# Substitutions in an antibody Fv modelled against a LytTR-type protein

The starting design is an antibody Fv that rests CDR-H3, CDR-L1 and CDR-L2 against an HTH LytTR-type domain-containing protein from Paenibacillus. All structures and outcomes described here are computed predictions, unverified by measurement.

Starting design: VH: QVQLVQSGAEVKKPGASVKVSCKGSGYNFADNYIHWVRQAPGQRLEWIGEIDPKQGETKYNQKFKGRVTLTVDISASTAYMELSSLRSEDTAVYYCARVNMWRYLNLRNAIWGQGTLVTVSS VL: DVVMTQSPLSLPVTPGEPASISCRSSQSVVTSFGFTFLNWYLQKPGQSPQLLIYGFRRLASGVPDRFSGSGSGTDFTLKISRVEAEDVGVYYCMQRLKSQWTFGQGTKVEIK

Target: MLSLTVTEDENGAGIQPVSVDDILFLQTNMKALVEVHTREGKYYTVGPLRFWESAFAQGGFQFVRLDRGVLANLEQIKCINTTLKFAYFDYPVTNRTKYCMMSDGRYKAIMEELPADIPRIETILD

This is the structural model for those sequences.
Amino acid sequence: MLSLTVTEDENGAGIQPVSVDDILFLQTNMKALVEVHTREGKYYTVGPLRFWESAFAQGGFQFVRLDRGVLANLEQIKCINTTLKFAYFDYPVTNRTKYCMMSDGRYKAIMEELPADIPRIETILD
Amino acid sequence: QVQLVQSGAEVKKPGASVKVSCKGSGYNFADNYIHWVRQAPGQRLEWIGEIDPKQGETKYNQKFKGRVTLTVDISASTAYMELSSLRSEDTAVYYCARVNMWRYLNLRNAIWGQGTLVTVSS
Amino acid sequence: DVVMTQSPLSLPVTPGEPASISCRSSQSVVTSFGFTFLNWYLQKPGQSPQLLIYGFRRLASGVPDRFSGSGSGTDFTLKISRVEAEDVGVYYCMQRLKSQWTFGQGTKVEIK
Repeated sequence: MLSLTVTEDENGAGIQPVSVDDILFLQTNMKALVEVHTREGKYYTVGPLRFWESAFAQGGFQFVRLDRGVLANLEQIKCINTTLKFAYFDYPVTNRTKYCMMSDGRYKAIMEELPADIPRIETILD
Repeated sequence: QVQLVQSGAEVKKPGASVKVSCKGSGYNFADNYIHWVRQAPGQRLEWIGEIDPKQGETKYNQKFKGRVTLTVDISASTAYMELSSLRSEDTAVYYCARVNMWRYLNLRNAIWGQGTLVTVSS
Repeated sequence: DVVMTQSPLSLPVTPGEPASISCRSSQSVVTSFGFTFLNWYLQKPGQSPQLLIYGFRRLASGVPDRFSGSGSGTDFTLKISRVEAEDVGVYYCMQRLKSQWTFGQGTKVEIK
């Protein structure tokens, strides 16, 4: 089991391992840190995302860029909103379900790579 | 539970054709590719081709192009592989496999049929 | 056409000892996203092939951790840290970067 060392907050508290299999996505923030999102919570590590993208590929994991600031675990995507171009990490979707936005170009590429049986849902926009 | 159940063993003479069936259950048949693979006695596994049940699109190993036809019957959740102009070298166990074959995904959920022995002899 | 070459083709082993199987592809099996489309299968006598390793090093569900995969680009290795009697059979590497699957020749692992 491969793990990533993270902290519980941006100041370094709560240093601990997180299993790579539990990671939903990594996301840069305005403070130049990398947020590590799991179903259990949000943790912090250092970047850049390009380093983690390469490291996970070398580990045989399938993480993919959804845009400049998001690196997502393709194996953890459980549902797609085709209207908003969101990748959800649980199904059925609730107001607590973690998600990522996808850029238009990345959406097209990712839809070719997802299993056909992952639910696709729509949202009627105002 | 996901299953692929294949038709029974066949004995054929050279020059004949054989049609092997592969019935899927426990999943959405139309949304998953079916691959066909064979294994002659003492030989490696050899990919024959694939079919997209929803679109009917096929891809074949060039070695078999012209002799093999892959089809599906979606209402019966069944895929078929027909191989014509049989030769003794076509004696093999023929497998179907259901996979989610997207460009960047692994075959971690591949389910294989039990295999169908086809014997070609005079 | 991608050619997959395994070595050795026959591997007699003593239970409890390590085993190592090589697989080489004639072309890179790494996608432009950096994913490696290299799998390892075990075919036990009288059975359909079963997946052991996907993505060159990820263990399939239910596969014991005495199995491991490594490699890069065109050169890959399957290792068994301590061989058990149930590990006998023919091991195949397989690539699927293009839609056509290509298997190696197989490595027959048997008890000495």

Binder residues carry H: or L: for the heavy or light chain, target residues have no prefix, and numbering is sequential along each chain.

In the heavy chain, H:W102, H:Y104 and H:L105 gather around E113 to P115, while H:R108 forms a salt bridge with E75. In CDR-L1, L:F33 lies against V64 and R106, and L:F35 against Q62, F63 and L74. CDR-L2 covers Q58 to F61. This Fv is the initial working design, to be replaced whenever a variant ranks above it.

## 1. L:F33->L

L:F33->L appears detrimental to predicted binding. The original ring touches V64 and R106, whereas the leucine variant cannot be placed reliably. In this setting, the smaller side chain may cover too little surface.

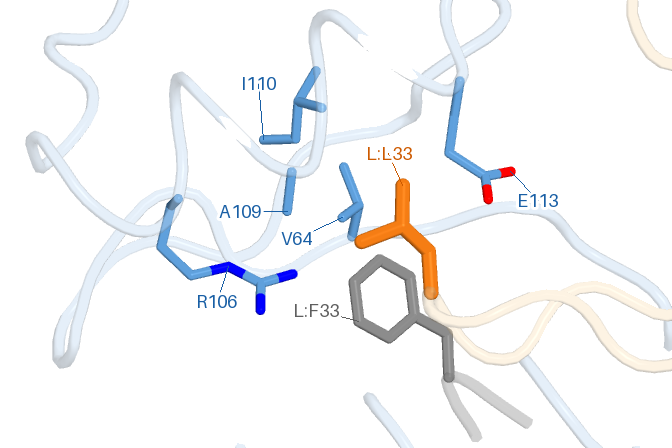
L:F33->L, with the old side chain gray, the new one orange, and target residues V64, R106, A109, I110 and E113 blue. Each close-up shows one of several predicted models, with close polar atoms joined by dashes; some don't hold up in repeat predictions, and the text doesn't count them.

## 2. L:R58->Y

Compared with the working design, L:R58->Y is predicted to reduce affinity sharply. This CDR-L2 arginine pairs with acidic D21 and E75 and rests on G60 and F61. Tyrosine cannot form salt bridges, which may explain why the variant finds no dependable pose.

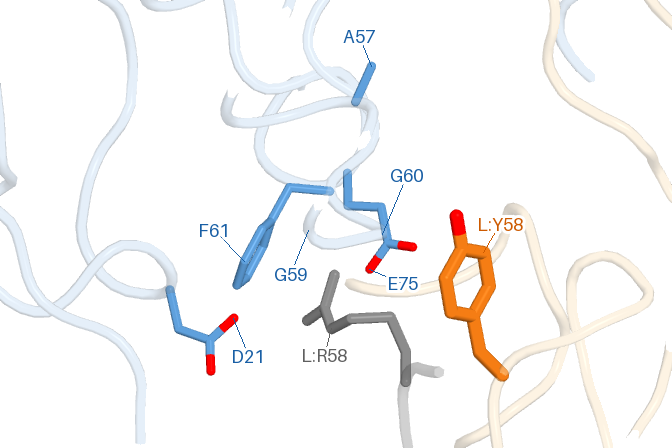
L:R58->Y beside target residues D21, G60, F61 and E75.

## 3. L:G55->P + L:F56->W

For L:G55->P + L:F56->W, computed affinity declines steeply from the working design. Originally L:G55 grazes G60 and L:F56 lies on Q58 and G60; the new arrangement is uncertain. Proline restricts the backbone and tryptophan adds bulk, so either could upset the fit.

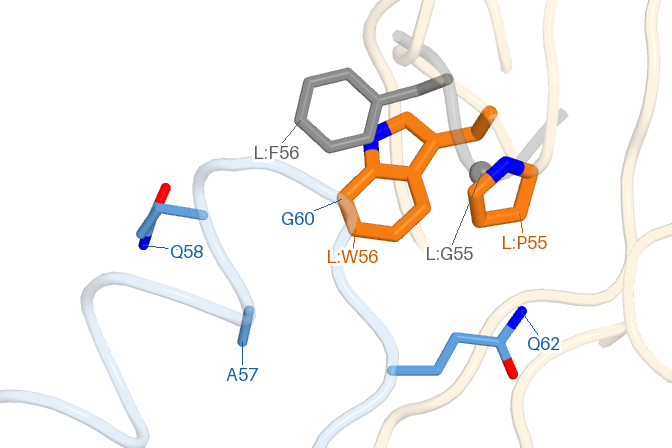
L:G55->P + L:F56->W near target residues A57, Q58, G60 and Q62.

## 4. L:F33->S

The model flags L:F33->S as probably much looser than the working design. Small, polar serine offers little to replace the ring against V64 and R106, and no reliable pose emerges. A heavier penalty than for leucine is consistent with a need for nonpolar bulk.

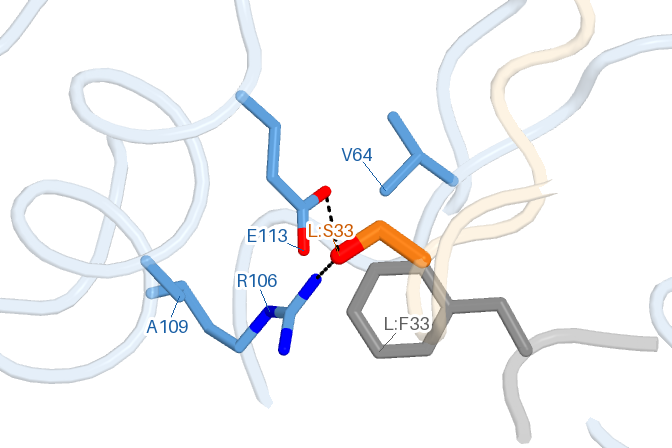
L:F33->S with target residues V64, R106, A109 and E113.

## 5. L:F33->E

L:F33->E seems to hurt modelled binding, so the starting design stays in place. Glutamate could in principle pair with R106, but no trustworthy pose supports this. Its charge is presumably a poor match for hydrophobic V64 and nearby E113.

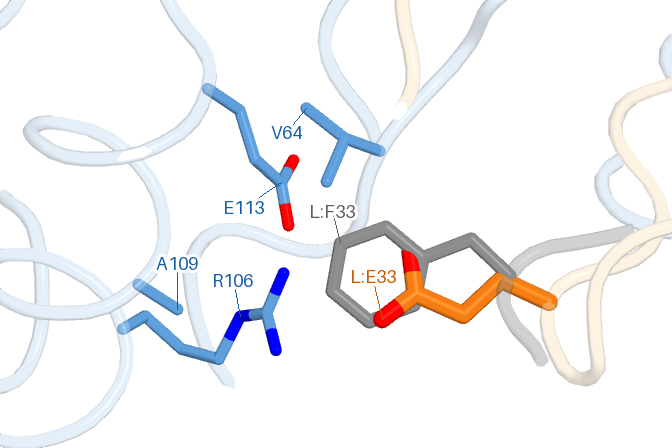
L:F33->E with target residues V64, R106, A109 and E113.

## 6. H:N106->S + L:F35->N

The H:N106->S + L:F35->N variant is expected to bind more strongly than the working design, and replaces it. H:N106 only brushes Q62 and E75, whereas serine hydrogen-bonds to E75 through both backbone and side chain. L:N35 exchanges the ring's packing against Q62, F63 and L74 for hydrogen bonds to Q62 and the F63 backbone.

The Fv also shifts: H:Y104 reaches D117 and I118, the L:S32 backbone bonds to E113, and H:R108 loses its salt bridge. The new polar contacts plausibly help, but neither substitution can be credited alone.

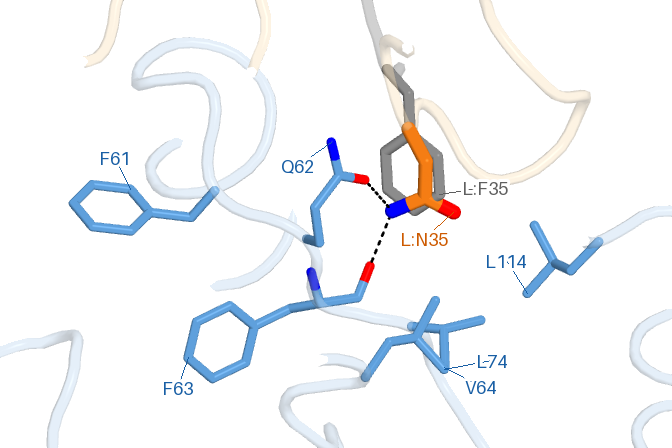
L:F35->N among target residues Q62, F63, V64 and L74.

## 7. L:F33->L

In this new background, L:F33->L appears beneficial to predicted binding and is carried forward. Phenylalanine here contacts V64, R106, A109, I110, E113 and L114. Leucine gives up R106 and L114 but reaches L74. The pose moves again, bringing H:Y33 onto P115 and the A116 backbone, although H:D52 approaches like-charged D117 and the recent gains at H:Y104 and L:S32 disappear.

The same substitution is unfavorable in design 1, which suggests that the preferred shape depends on how neighboring residues seat the loop.

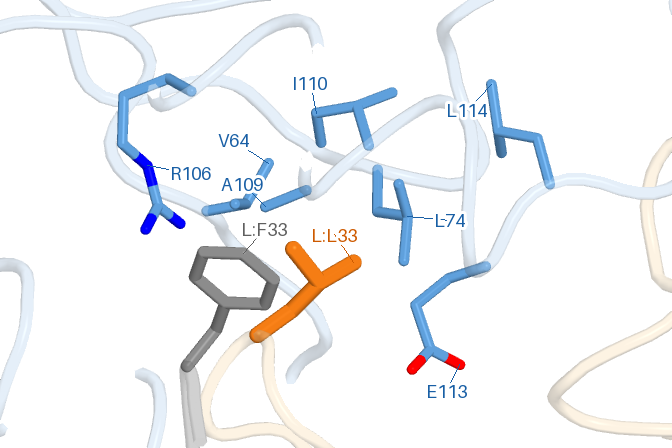
L:F33->L among target residues V64, L74, A109, I110 and E113.

## 8. H:W102->R

H:W102->R is predicted to lower affinity greatly relative to the working design. This CDR-H3 tryptophan now lies against K78, I118 and P119, and the variant has no well-defined placement. Arginine probably covers the nonpolar surface poorly while bringing positive charge near K78.

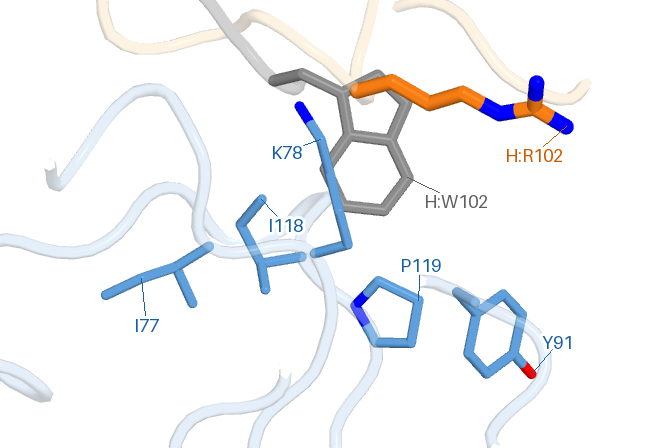
H:W102->R beside target residues K78, I118 and P119.

## 9. H:W102->G

With H:W102->G, computed affinity falls far below that of the working design. Glycine leaves no side chain to meet K78, I118 and P119, and the pose becomes uncertain. Since no charge is introduced, loss of the indole is a likely common cause for both results here.

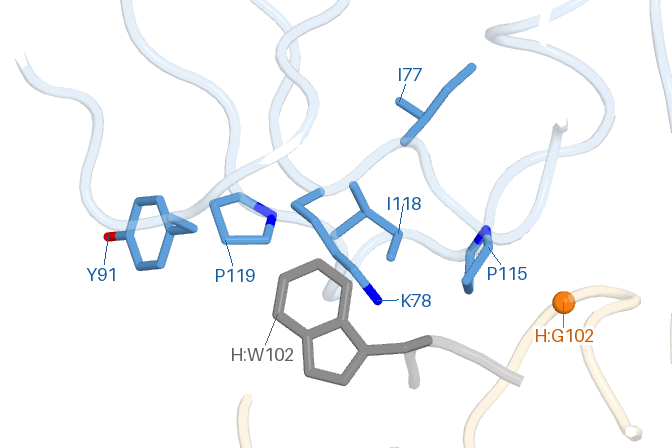
H:W102->G laid onto the earlier design's pose, near target residues K78, I118 and P119.

## 10. H:Y33->V

The prediction marks H:Y33->V as probably looser than the working design. The CDR-H1 tyrosine rests on P115 and D117 and hydrogen-bonds to the backbones of A116 and D117. Valine, shorter and without a hydroxyl, retains only packing against D117. Adjustments elsewhere, including a bond from the H:W102 backbone to K78, apparently fail to compensate.

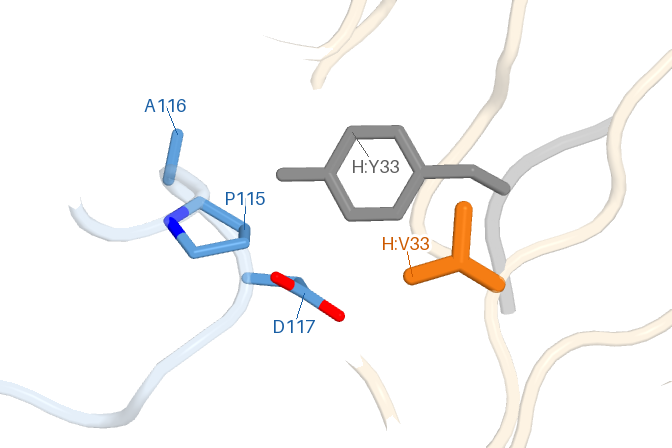
H:Y33->V beside target residues P115, A116 and D117.

## 11. H:Y33->V + H:R108->E

H:Y33->V + H:R108->E seems to hurt modelled binding severely. Valine now scarcely reaches A116. H:R108, which again pairs with E75 in the working design, becomes a glutamate with no lasting target contact, and L:R58 pairs with E75 in a shifted pose. The loss exceeds that for valine alone, suggesting an added cost of reversing the charge near E75.

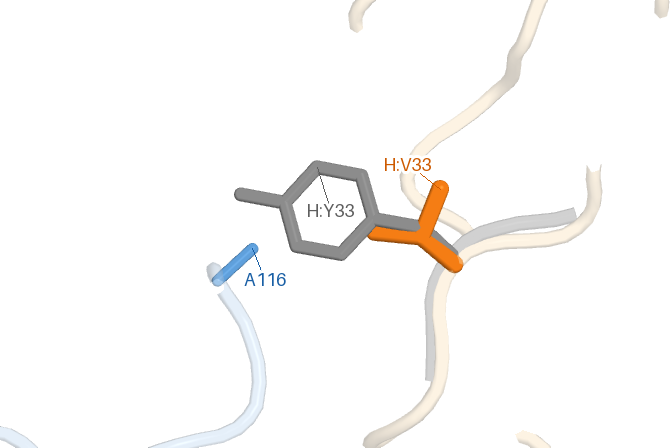
H:Y33->V near target residue A116, with the old binder laid onto the new pose.

## 12. L:F56->A

The L:F56->A variant is expected to bind far more weakly than the working design. Phenylalanine covers Q58 and G60, where the target's glycine leaves backbone accessible to a flat ring. Alanine is probably too short to do so, and the model cannot settle on a pose.

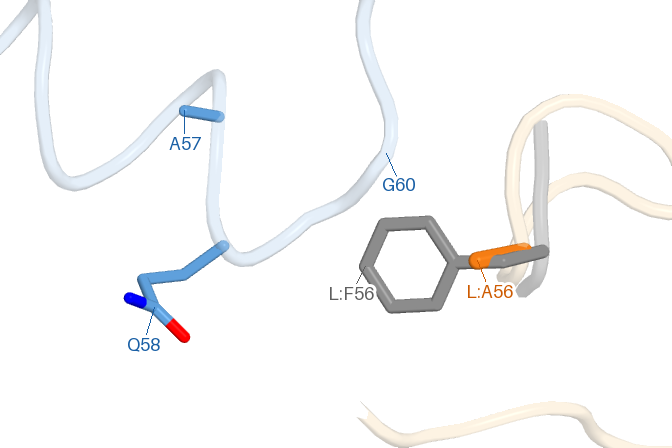
L:F56->A beside target residues A57, Q58 and G60.

## 13. H:R103->Y

H:R103->Y appears to benefit predicted binding and joins the working design. The arginine forms a salt bridge with E75 and bonds to its backbone, but also sits near positively charged K78. Tyrosine keeps only the packing against E75, and H:M101 loses touch with I118. Relief of repulsion from K78 may outweigh these losses, though the contacts alone do not establish this.

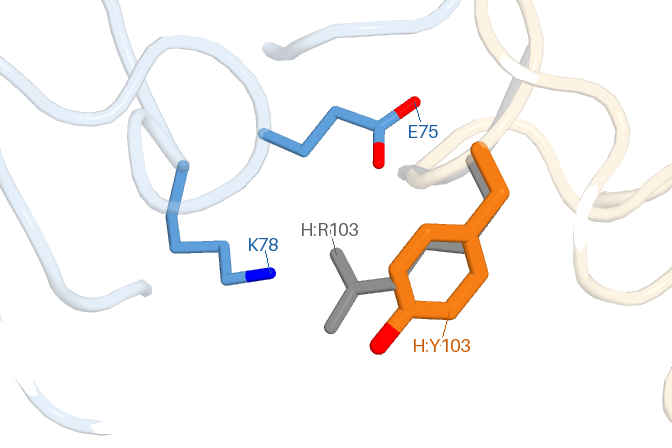
H:R103->Y with target residues E75 and K78.

## 14. H:W102->L + L:F56->H

H:W102->L + L:F56->H is predicted to reduce affinity substantially against the working design. Leucine only skims E75 and K78, abandoning I118 and P119, while histidine makes glancing contact where phenylalanine covers Q58 and G60. L:N35 also loses its bond to Q62. Despite new contacts from H:Y104 and H:L105, both substituted sites look poorly filled, and their shares of the loss cannot be separated.

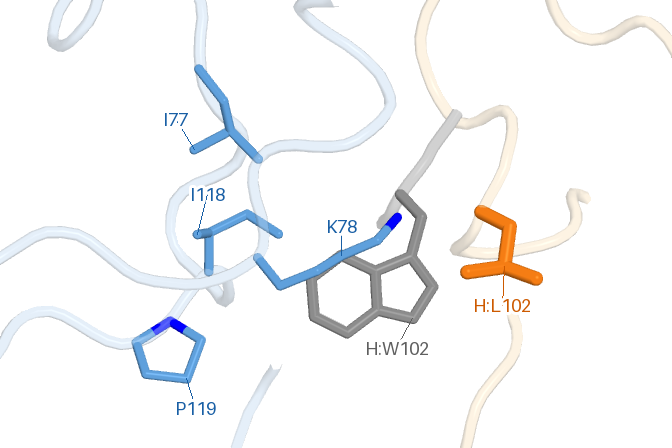
H:W102->L near target residues I77, K78, I118 and P119.

## 15. H:R108->H + L:G55->L

For H:R108->H + L:G55->L, computed affinity drops far beneath the working design's, with no credible pose. H:R108 now only grazes D21 and E75, as L:G55 does G60 and Q62, so direct contacts explain little. Leucine might crowd or distort CDR-L2, or the arginine's charge might matter at a distance.

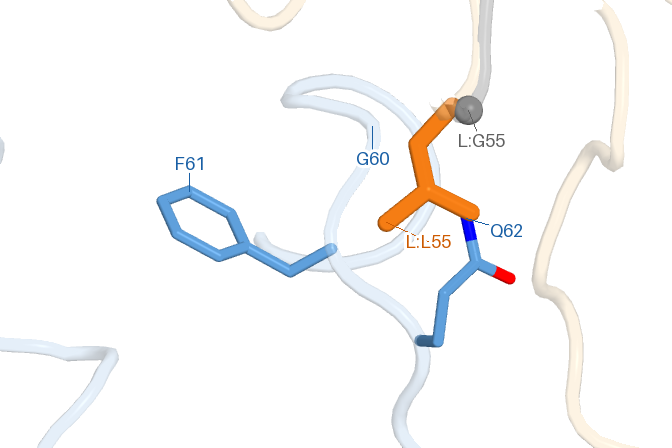
L:G55->L laid onto the earlier design's pose, near target residues G60, F61 and Q62.

## 16. H:L105->Y

The model flags H:L105->Y as probably looser than the working design. Leucine sits against L74. Tyrosine preserves that contact, reaches E113 and P115, and hydrogen-bonds to the backbones of E113 and L114. These additions do not explain the decline; strain or the cost of burying a hydroxyl may offset them.

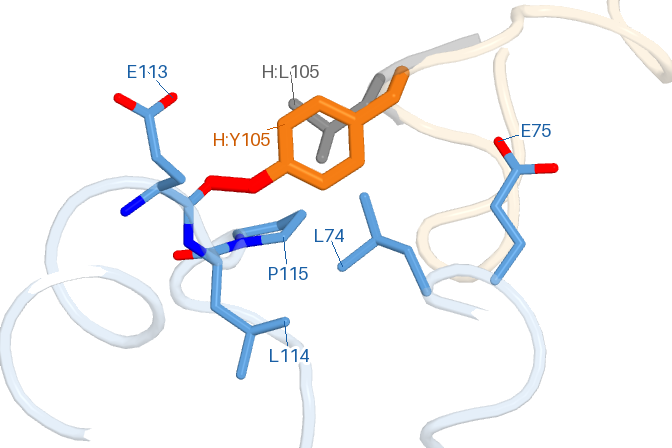
H:L105->Y among target residues L74, E113, L114 and P115.

## The resulting design and the target's preferences

Design 13 ranks best overall, with predicted binding far better than at the start. It carries H:R103->Y + H:N106->S + L:F33->L + L:F35->N, and its interface is modelled with confidence.

Final design: VH: QVQLVQSGAEVKKPGASVKVSCKGSGYNFADNYIHWVRQAPGQRLEWIGEIDPKQGETKYNQKFKGRVTLTVDISASTAYMELSSLRSEDTAVYYCARVNMWYYLSLRNAIWGQGTLVTVSS VL: DVVMTQSPLSLPVTPGEPASISCRSSQSVVTSLGNTFLNWYLQKPGQSPQLLIYGFRRLASGVPDRFSGSGSGTDFTLKISRVEAEDVGVYYCMQRLKSQWTFGQGTKVEIK

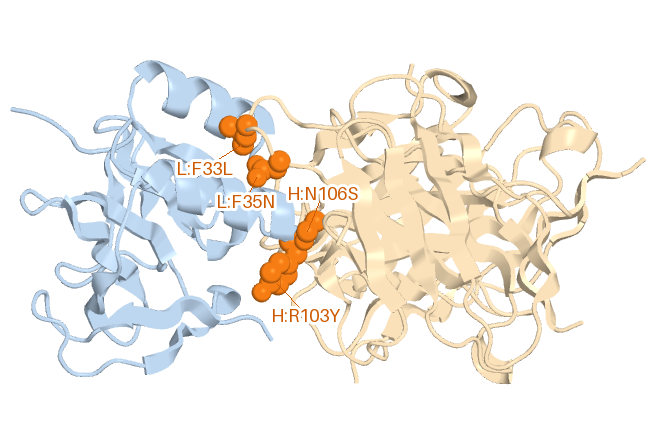
The whole final complex, with the target pale blue, the binder pale orange, and side chains that differ from the start as orange spheres.

The predictions favor aromatic anchors: H:W102 against K78, I118 and P119, L:F56 over Q58 and G60, and H:Y33 along P115 to D117, where it also bonds to the backbone. Leucine suits the nonpolar surface around V64 and L74, at H:L105 and at L:L33, although the latter is preferred only with H:S106 and L:N35 present. Those small polar residues, favored as a pair, supply hydrogen bonds to E75, Q62 and F63. Beside E75 and K78, neutral H:Y103 is preferred to arginine.

The predictions argue against shrinking the aromatic anchors, placing charge at H:W102, enlarging H:L105 to tyrosine, or making H:R108 acidic. As tested in the starting background, they also favor keeping L:R58 and avoiding serine or glutamate in place of L:F33. Retaining L:G55 looks prudent, though its replacements are seen only alongside other substitutions.